User: The target is an Hpt domain-containing protein from Pseudotabrizicola.

Target sequence: MIDWQIANDLKQAIGPEVFEEVVTVFFQETDSTLNRLLGATTADAMKSELHFMKGSALNLGFSDLAQICQRLESRAEAGESDLPLAQVKTIYSASQDEFSRRRAEMIA

Starting nanobody, numbered sequentially: QVQLVESGGGLVQAGGSLRLSCAASGSLADFLGIGWYRQAPGKQRELVAAILRNGKTVYADSVKGRFTLSRDNAKNTVYLQMNSLKPEDTAVYYCNVTDNYTYWGQGTQVTVSS

Modelled complex:
Amino acid sequence: MIDWQIANDLKQAIGPEVFEEVVTVFFQETDSTLNRLLGATTADAMKSELHFMKGSALNLGFSDLAQICQRLESRAEAGESDLPLAQVKTIYSASQDEFSRRRAEMIA
Amino acid sequence: QVQLVESGGGLVQAGGSLRLSCAASGSLADFLGIGWYRQAPGKQRELVAAILRNGKTVYADSVKGRFTLSRDNAKNTVYLQMNSLKPEDTAVYYCNVTDNYTYWGQGTQVTVSS
Repeated sequence: MIDWQIANDLKQAIGPEVFEEVVTVFFQETDSTLNRLLGATTADAMKSELHFMKGSALNLGFSDLAQICQRLESRAEAGESDLPLAQVKTIYSASQDEFSRRRAEMIA
Repeated sequence: QVQLVESGGGLVQAGGSLRLSCAASGSLADFLGIGWYRQAPGKQRELVAAILRNGKTVYADSVKGRFTLSRDNAKNTVYLQMNSLKPEDTAVYYCNVTDNYTYWGQGTQVTVSS
């Protein structure tokens, strides 16, 4: 689930060329962060990766991704390391698919 | 909340140079994107130059080869070096950063006389 008002407002504010590069950076960084998250073994490492992913998701209106990252970040901050990290991958993949399908509908 | 302070605008003859500065209250390294936009009277605000967190730069075609964007993370400042200025470059120049929200400076006037 994506908050398209946020994504559209950003595109209008920074223009289509910069917006395209922001999306590229977001997917590159989120792919890398997810890979590190799925390999993390400590609560501190999980917290750091979840915090970063949450911030990036908020920039583009990836609301469902930001929400799961926030919930799991809170649990990691409390010291939990047995977290359902596969849920992050599932939500990111679904959100990425939605973004790709509806991106062509964004008005300049 | 991010505060942005632009400086370096002014009046210059065509062919001249100016250097704009934008000082940010936050760490530049943390922003997803930072750059310069401009708005001439009666026109929409348009991109001039931007730099993304991964180091990639974007320049408007009209300024490529004449303008150079750079940053100094230690000073939390981004610079726009403007060379070979033309009357068409006359505008209010705005600094912009993108984080959780989009932040704009107050603008600095650049006037290029023929």

Model: All structures and outcomes here are computed predictions, and none comes from an experiment.

User: What do G33V and T102L do to the nanobody?

Model: Gly33 in CDR1 has no stable contact, while Thr102 in CDR3 rests against the target's Ala13. The pair is predicted to boost binding. Val33 meets target Val22, and Leu102 reaches Leu10 as well as Ala13. Both probably cover more nonpolar helix surface, though their effects can't be separated. This variant becomes the template for further substitutions.

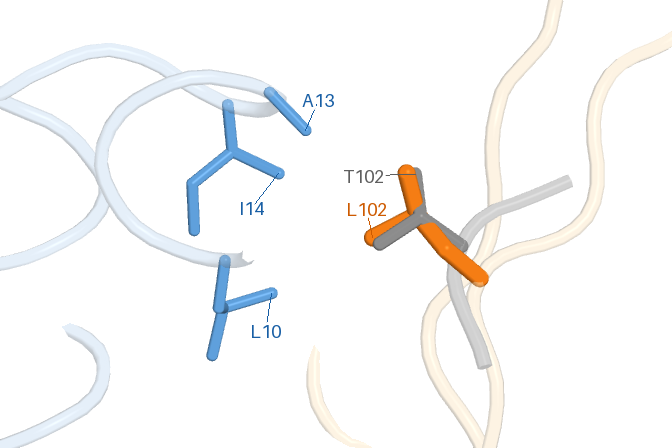
T102L beside target Leu10, Ala13 and Ile14, with the old side chain gray, the new one orange and target residues blue. Here and below, any dashes link polar atoms that lie close in one sampled model; the text goes by what most predictions agree on, which may be fewer bonds.

User: How about V58R, Y59Q and N100H?

Model: In CDR2, Val58 lies against target Glu17, Val18 and Glu21, and Tyr59 grazes Glu17. Asn100 in CDR3 makes a backbone hydrogen bond to target Asn59. This variant is expected to hurt badly. His100 keeps that bond and adds Gly55, but Gln59 makes no lasting contact and Arg58 only skims Glu21. Uncovering Val18 may be the cost, with no salt bridge in return.

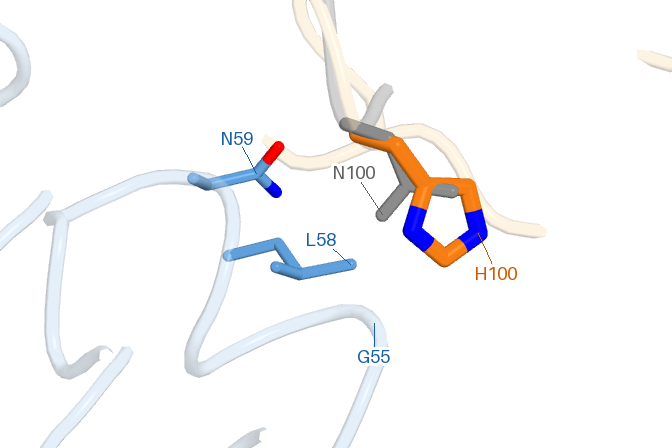
N100H with target Gly55, Leu58 and Asn59.

User: And A50S, K56N and Y101H?

Model: Ala50 in CDR2 touches target Val18, Lys56 forms a salt bridge with Glu21, and Tyr101 brushes Asn59. Predicted binding is about unchanged, so the template stays. Ser50 still meets Val18, Asn56 gives up the bridge and His101 has no stable contact. The bridge seems dispensable, perhaps because water competes for those charges.

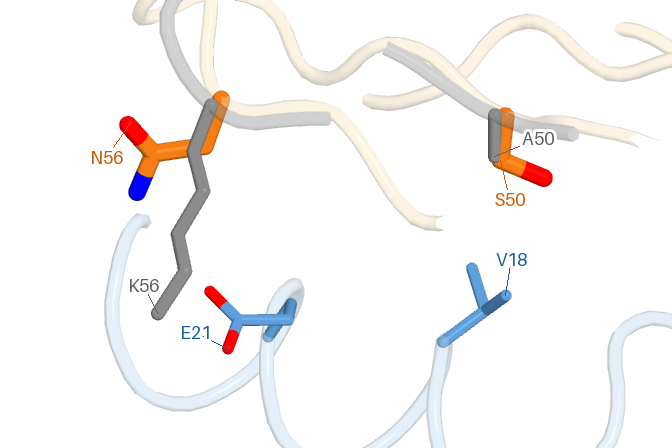
K56N and A50S near target Val18 and Glu21.

User: What happens with V58G, N96D and L102F?

Model: Val58 covers target Glu17, Val18 and Glu21, Asn96 in CDR3 grazes Ile14, and Leu102 contacts Leu10 and Ala13. Together, the substitutions are predicted to diminish binding sharply. No reliable binding arrangement emerges, so there are no new contacts to interpret. Removing the valine side chain or placing a charge near Ile14 could contribute.

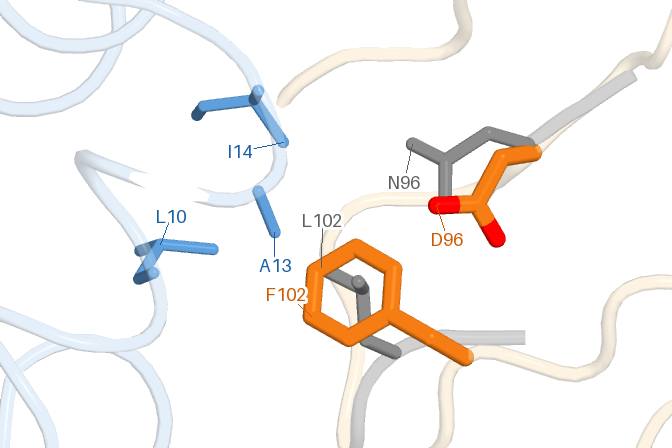
L102F and N96D overlaid on the template's pose, near target Leu10, Ala13 and Ile14.

User: What about L32V, N96Y and L102I?

Model: Leu32 in CDR1 sits against target Val22 and Asn59, Asn96 skims Ile14, and Leu102 spans Leu10 and Ala13. The variant is expected to hurt considerably. Val32 keeps its partners and Tyr96 still only grazes Ile14, but Ile102 loses Leu10. The binder's Val33 also shifts from Val22 to Val18, and its Leu52 leaves Val25. The altered shapes may unsettle the nonpolar fit.

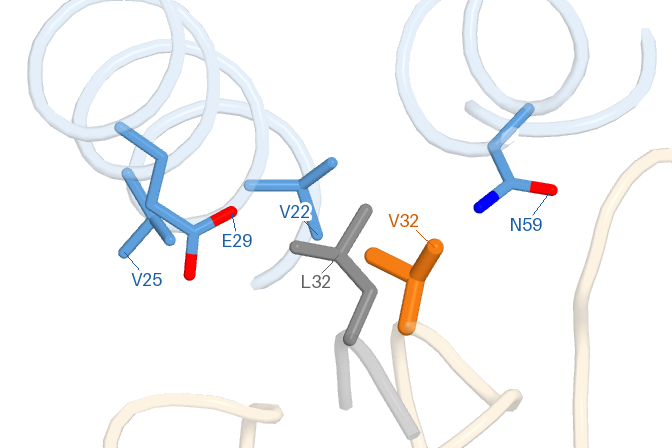
L32V among target Val22, Val25, Glu29 and Asn59.

User: How do N54Y, Y59F and Y101N fare?

Model: Asn54 in CDR2 touches target Val25, while Tyr59 and Tyr101 brush Glu17 and Asn59, respectively. They are predicted to diminish binding greatly. Tyr54 lies against Glu29 instead, and Phe59 and Asn101 hold no contact. The binder's Leu52 also loses Val25, so poorer coverage of that valine is a possible cause.

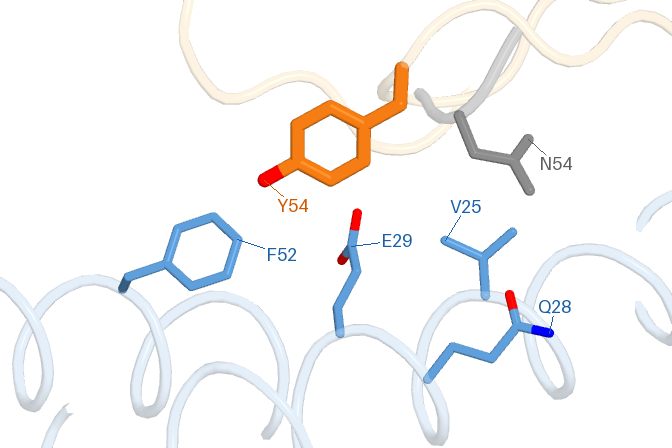
N54Y near target Val25, Gln28, Glu29 and Phe52.

User: And L32D with Y59F?

Model: Leu32 contacts target Val22 and Asn59, and Tyr59 only skims Glu17. This pair is expected to hurt a great deal. Asp32 hydrogen-bonds to Asn59 but leaves Val22, as does the binder's Val33, and Phe59 has no stable partner. A carboxylate is probably costly beside this nonpolar patch, although Y59F may share the blame.

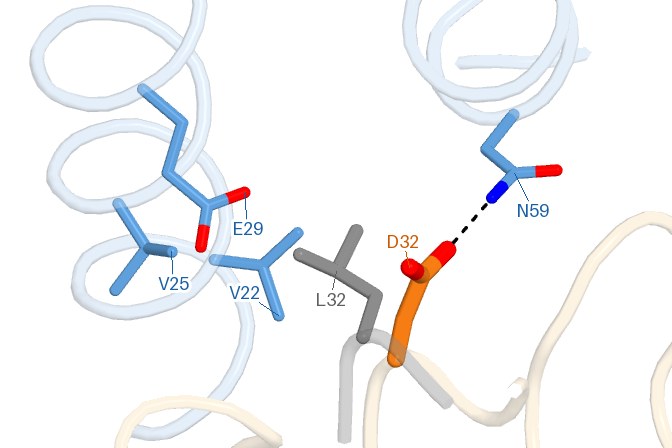
L32D with target Val22, Val25, Glu29 and Asn59.

User: What does L52I do alongside Y59E?

Model: Leu52 in CDR2 covers target Glu21, Val22 and Val25, while Tyr59 grazes Glu17. The variant is expected to make little difference and isn't kept. Ile52 retains Glu21 and Val25 but loses Val22, and Glu59 makes no lasting contact. An aliphatic side chain of the same size apparently serves about as well.

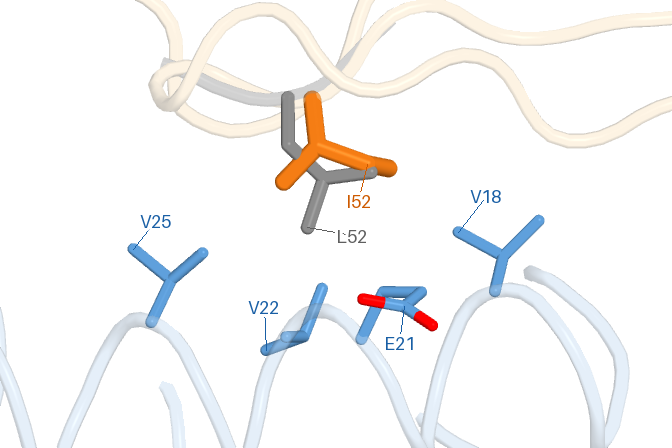
L52I beside target Val18, Glu21, Val22 and Val25.

User: How about V33L and A50R?

Model: Val33 touches target Val22, and Ala50 touches Val18. These substitutions are predicted to diminish binding severely. The nanobody has no dependable modelled placement, so any explanation is tentative. Serine was tolerated at binder position 50, but a long, charged arginine may not fit against Val18, and Leu33 could add crowding.

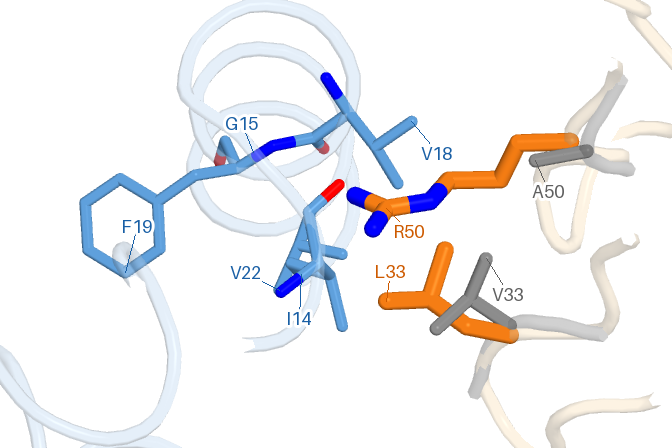
V33L and A50R overlaid on the template's pose, near target Ile14, Val18, Phe19 and Val22.

User: What about T98L?

Model: Thr98 in CDR3 makes only glancing contact with target Leu10, Ile14 and Asn59. The substitution is predicted to boost binding substantially. Leu98 settles against Leu10 and Asn59, and the binder's Leu102 moves from Ala13 to Ile14. Leucine likely fills a nonpolar space that the shorter, polar threonine left open. This is the new template.

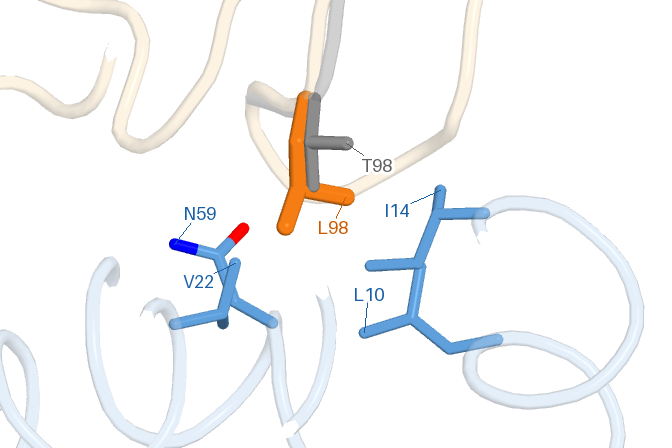
T98L among target Leu10, Ile14, Val22 and Asn59.

User: And L52N?

Model: Leu52 lies across target Glu21, Val22 and Val25. Replacing it is expected to hurt markedly. Asn52 keeps only Val25, and nearby the binder's Asn54 loses Val25 and its Val58 loses Val18. Since the isoleucine variant held up, the likely problem is a polar amide against the target's valines.

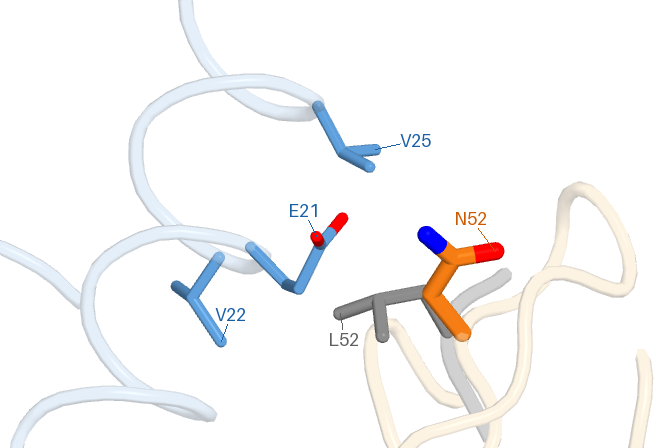
L52N beside target Glu21, Val22 and Val25.

User: What happens with L52F, V58T and L98Q?

Model: Leu52 covers target Glu21, Val22 and Val25, Val58 contacts Glu17 and Val18, and Leu98 meets Leu10 and Asn59. The combination is predicted to diminish binding strongly. Phe52 trades Val25 for Val18, Thr58 hydrogen-bonds to Glu17 but leaves Val18, and Gln98 keeps its partners while bonding to the backbone of Asn59. The new hydrogen bonds probably cannot repay the lost hydrophobic character.

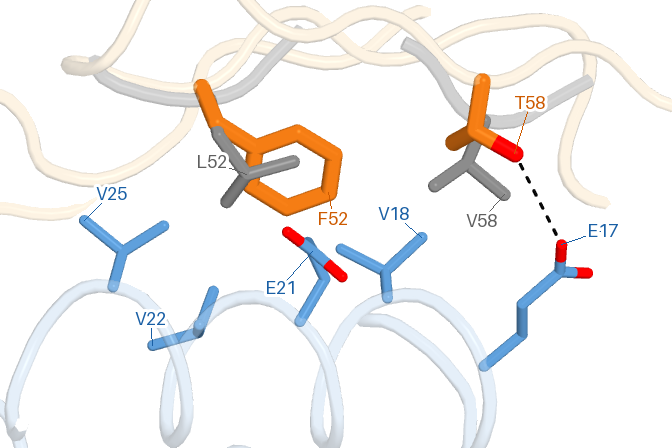
L52F and V58T with target Glu17, Val18, Glu21, Val22 and Val25.

User: How do L32M, D99H and N100E fare?

Model: Leu32 now touches target Val22, Val25 and Asn59, and Asp99 in CDR3 brushes Asn59. Asn100 rests against Leu58 and makes its backbone bond to Asn59. This variant is expected to help. Met32 exchanges Asn59 for Phe26, Glu100 adds Gly55 while keeping the earlier contacts, and His99 remains peripheral. Flexible methionine may reach further into the nonpolar patch, though no substitution is isolated. All three enter the template.

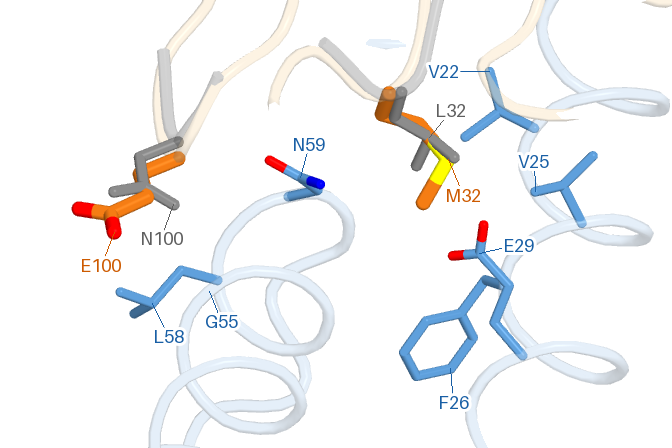
L32M and N100E near target Val22, Val25, Phe26, Gly55, Leu58 and Asn59.

User: What about M32Y?

Model: Met32 nestles against target Val22, Val25 and Phe26. Tyrosine here is predicted to diminish binding. It keeps those partners, adds Ser56 and Asn59, and hydrogen-bonds to the backbone of Phe26. The contacts don't explain the loss, but a rigid ring or a partly buried hydroxyl might carry a cost.

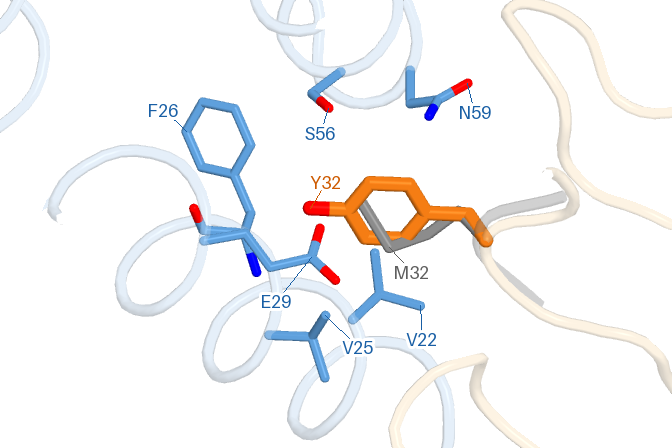
M32Y among target Val22, Val25, Phe26, Ser56 and Asn59.

User: And M32F with L102F?

Model: Met32 contacts target Val22, Val25 and Phe26, and Leu102 covers Leu10 and Ile14. The pair is expected to hurt. Phe32 adds Asn59, Phe102 swaps Ile14 for Ala13, and the binder's Val33 loses Val22. Taken with the tyrosine result, this suggests rings fit position 32 less well than methionine, though Phe102 may also contribute.

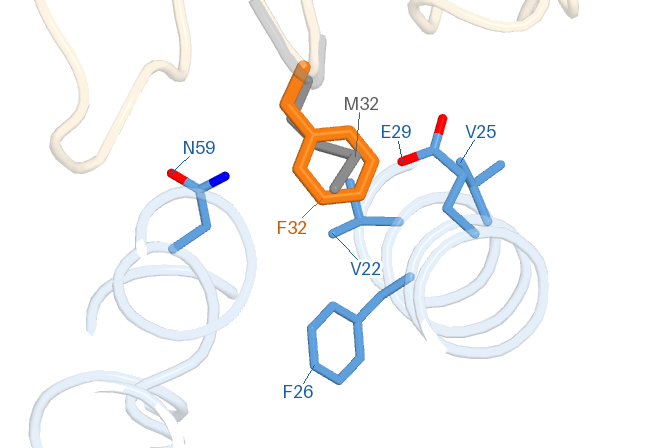
M32F with target Val22, Val25, Phe26, Glu29 and Asn59.

User: What do N96I, L98F and L102Q do?

Model: Asn96 skims target Ile14, Leu98 meets Leu10 and Asn59, and Leu102 lies against Leu10 and Ile14. They are predicted to diminish binding by a wide margin. Ile96 has no stable contact, Phe98 keeps the same partners, and Gln102 touches only Ala13. Polar glutamine plausibly covers this nonpolar patch poorly, and the larger ring may disturb its neighbors.

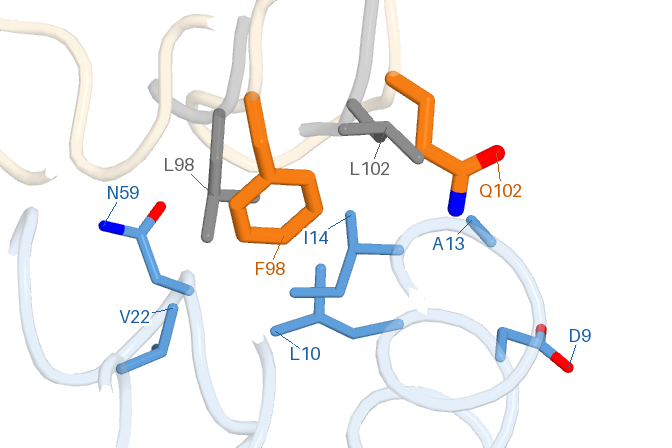
L98F and L102Q near target Leu10, Ala13, Ile14 and Asn59.

User: How about R53Y, E100K and L102I?

Model: Arg53 in CDR2 forms a salt bridge with target Glu29, lies against Phe52 and hydrogen-bonds to Ser56. Glu100 touches Gly55 and Leu58 and bonds to Asn59, while Leu102 covers Leu10 and Ile14. The variant is expected to hurt heavily. Tyr53 contacts Val25, Glu29 and Phe52 without either polar interaction, Lys100 keeps only the backbone bond, and Ile102 trades Ile14 for Ala13. Any of these losses could matter, and the template stands.

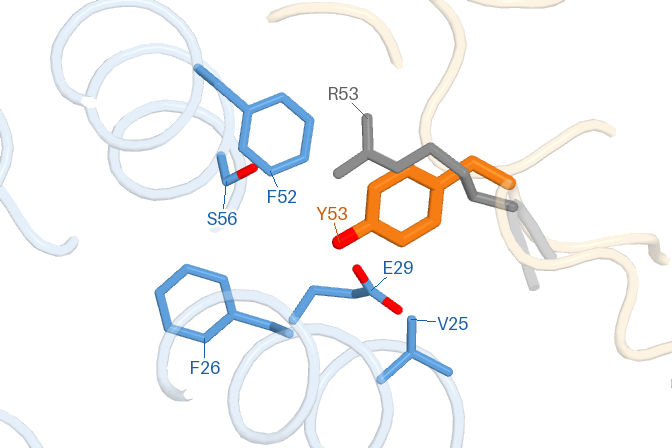
R53Y beside target Val25, Glu29, Phe52 and Ser56.

User: Which design comes out best, and what does this target want?

Model: The best carries L32M, G33V, T98L, D99H, N100E and T102L. It has a confidently modelled interface and is predicted to bind far better than the starting nanobody.

Final sequence: QVQLVESGGGLVQAGGSLRLSCAASGSLADFMVIGWYRQAPGKQRELVAAILRNGKTVYADSVKGRFTLSRDNAKNTVYLQMNSLKPEDTAVYYCNVLHEYLYWGQGTQVTVSS

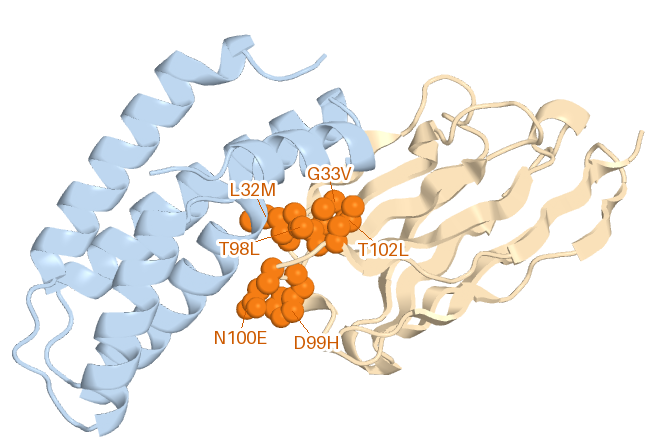
The final complex, with the target pale blue, the binder pale orange and side chains that differ from the start as orange spheres.

The predictions favor aliphatic side chains over the target's nonpolar helix surfaces. In CDR3, Leu98 and Leu102 cover target Leu10 and Ile14, with Leu98 the clearest individual gain. Around target Val22, Val25 and Phe26, the favored binder residues are Met32, Val33 and leucine or isoleucine at 52. Target Val18 suits a small residue at binder position 50 and valine at 58, alongside framework Leu47, while framework Tyr37 hydrogen-bonds to the backbone of target Ile14.

Among polar contacts, the best design retains Arg53 against target Glu29 and Ser56, and the backbone bond from Glu100 to target Asn59, though neither is tested alone. The salt bridge from binder Lys56 looks optional.

The predictions argue against asparagine at binder position 52 and tyrosine at 32. Less certainly, since these changes come in combinations, they disfavor charges at 32, 50 and 58, glutamine or phenylalanine at 98 and 102, and isoleucine at 102. Extra hydrogen bonds do not appear to make up for a poorer nonpolar fit.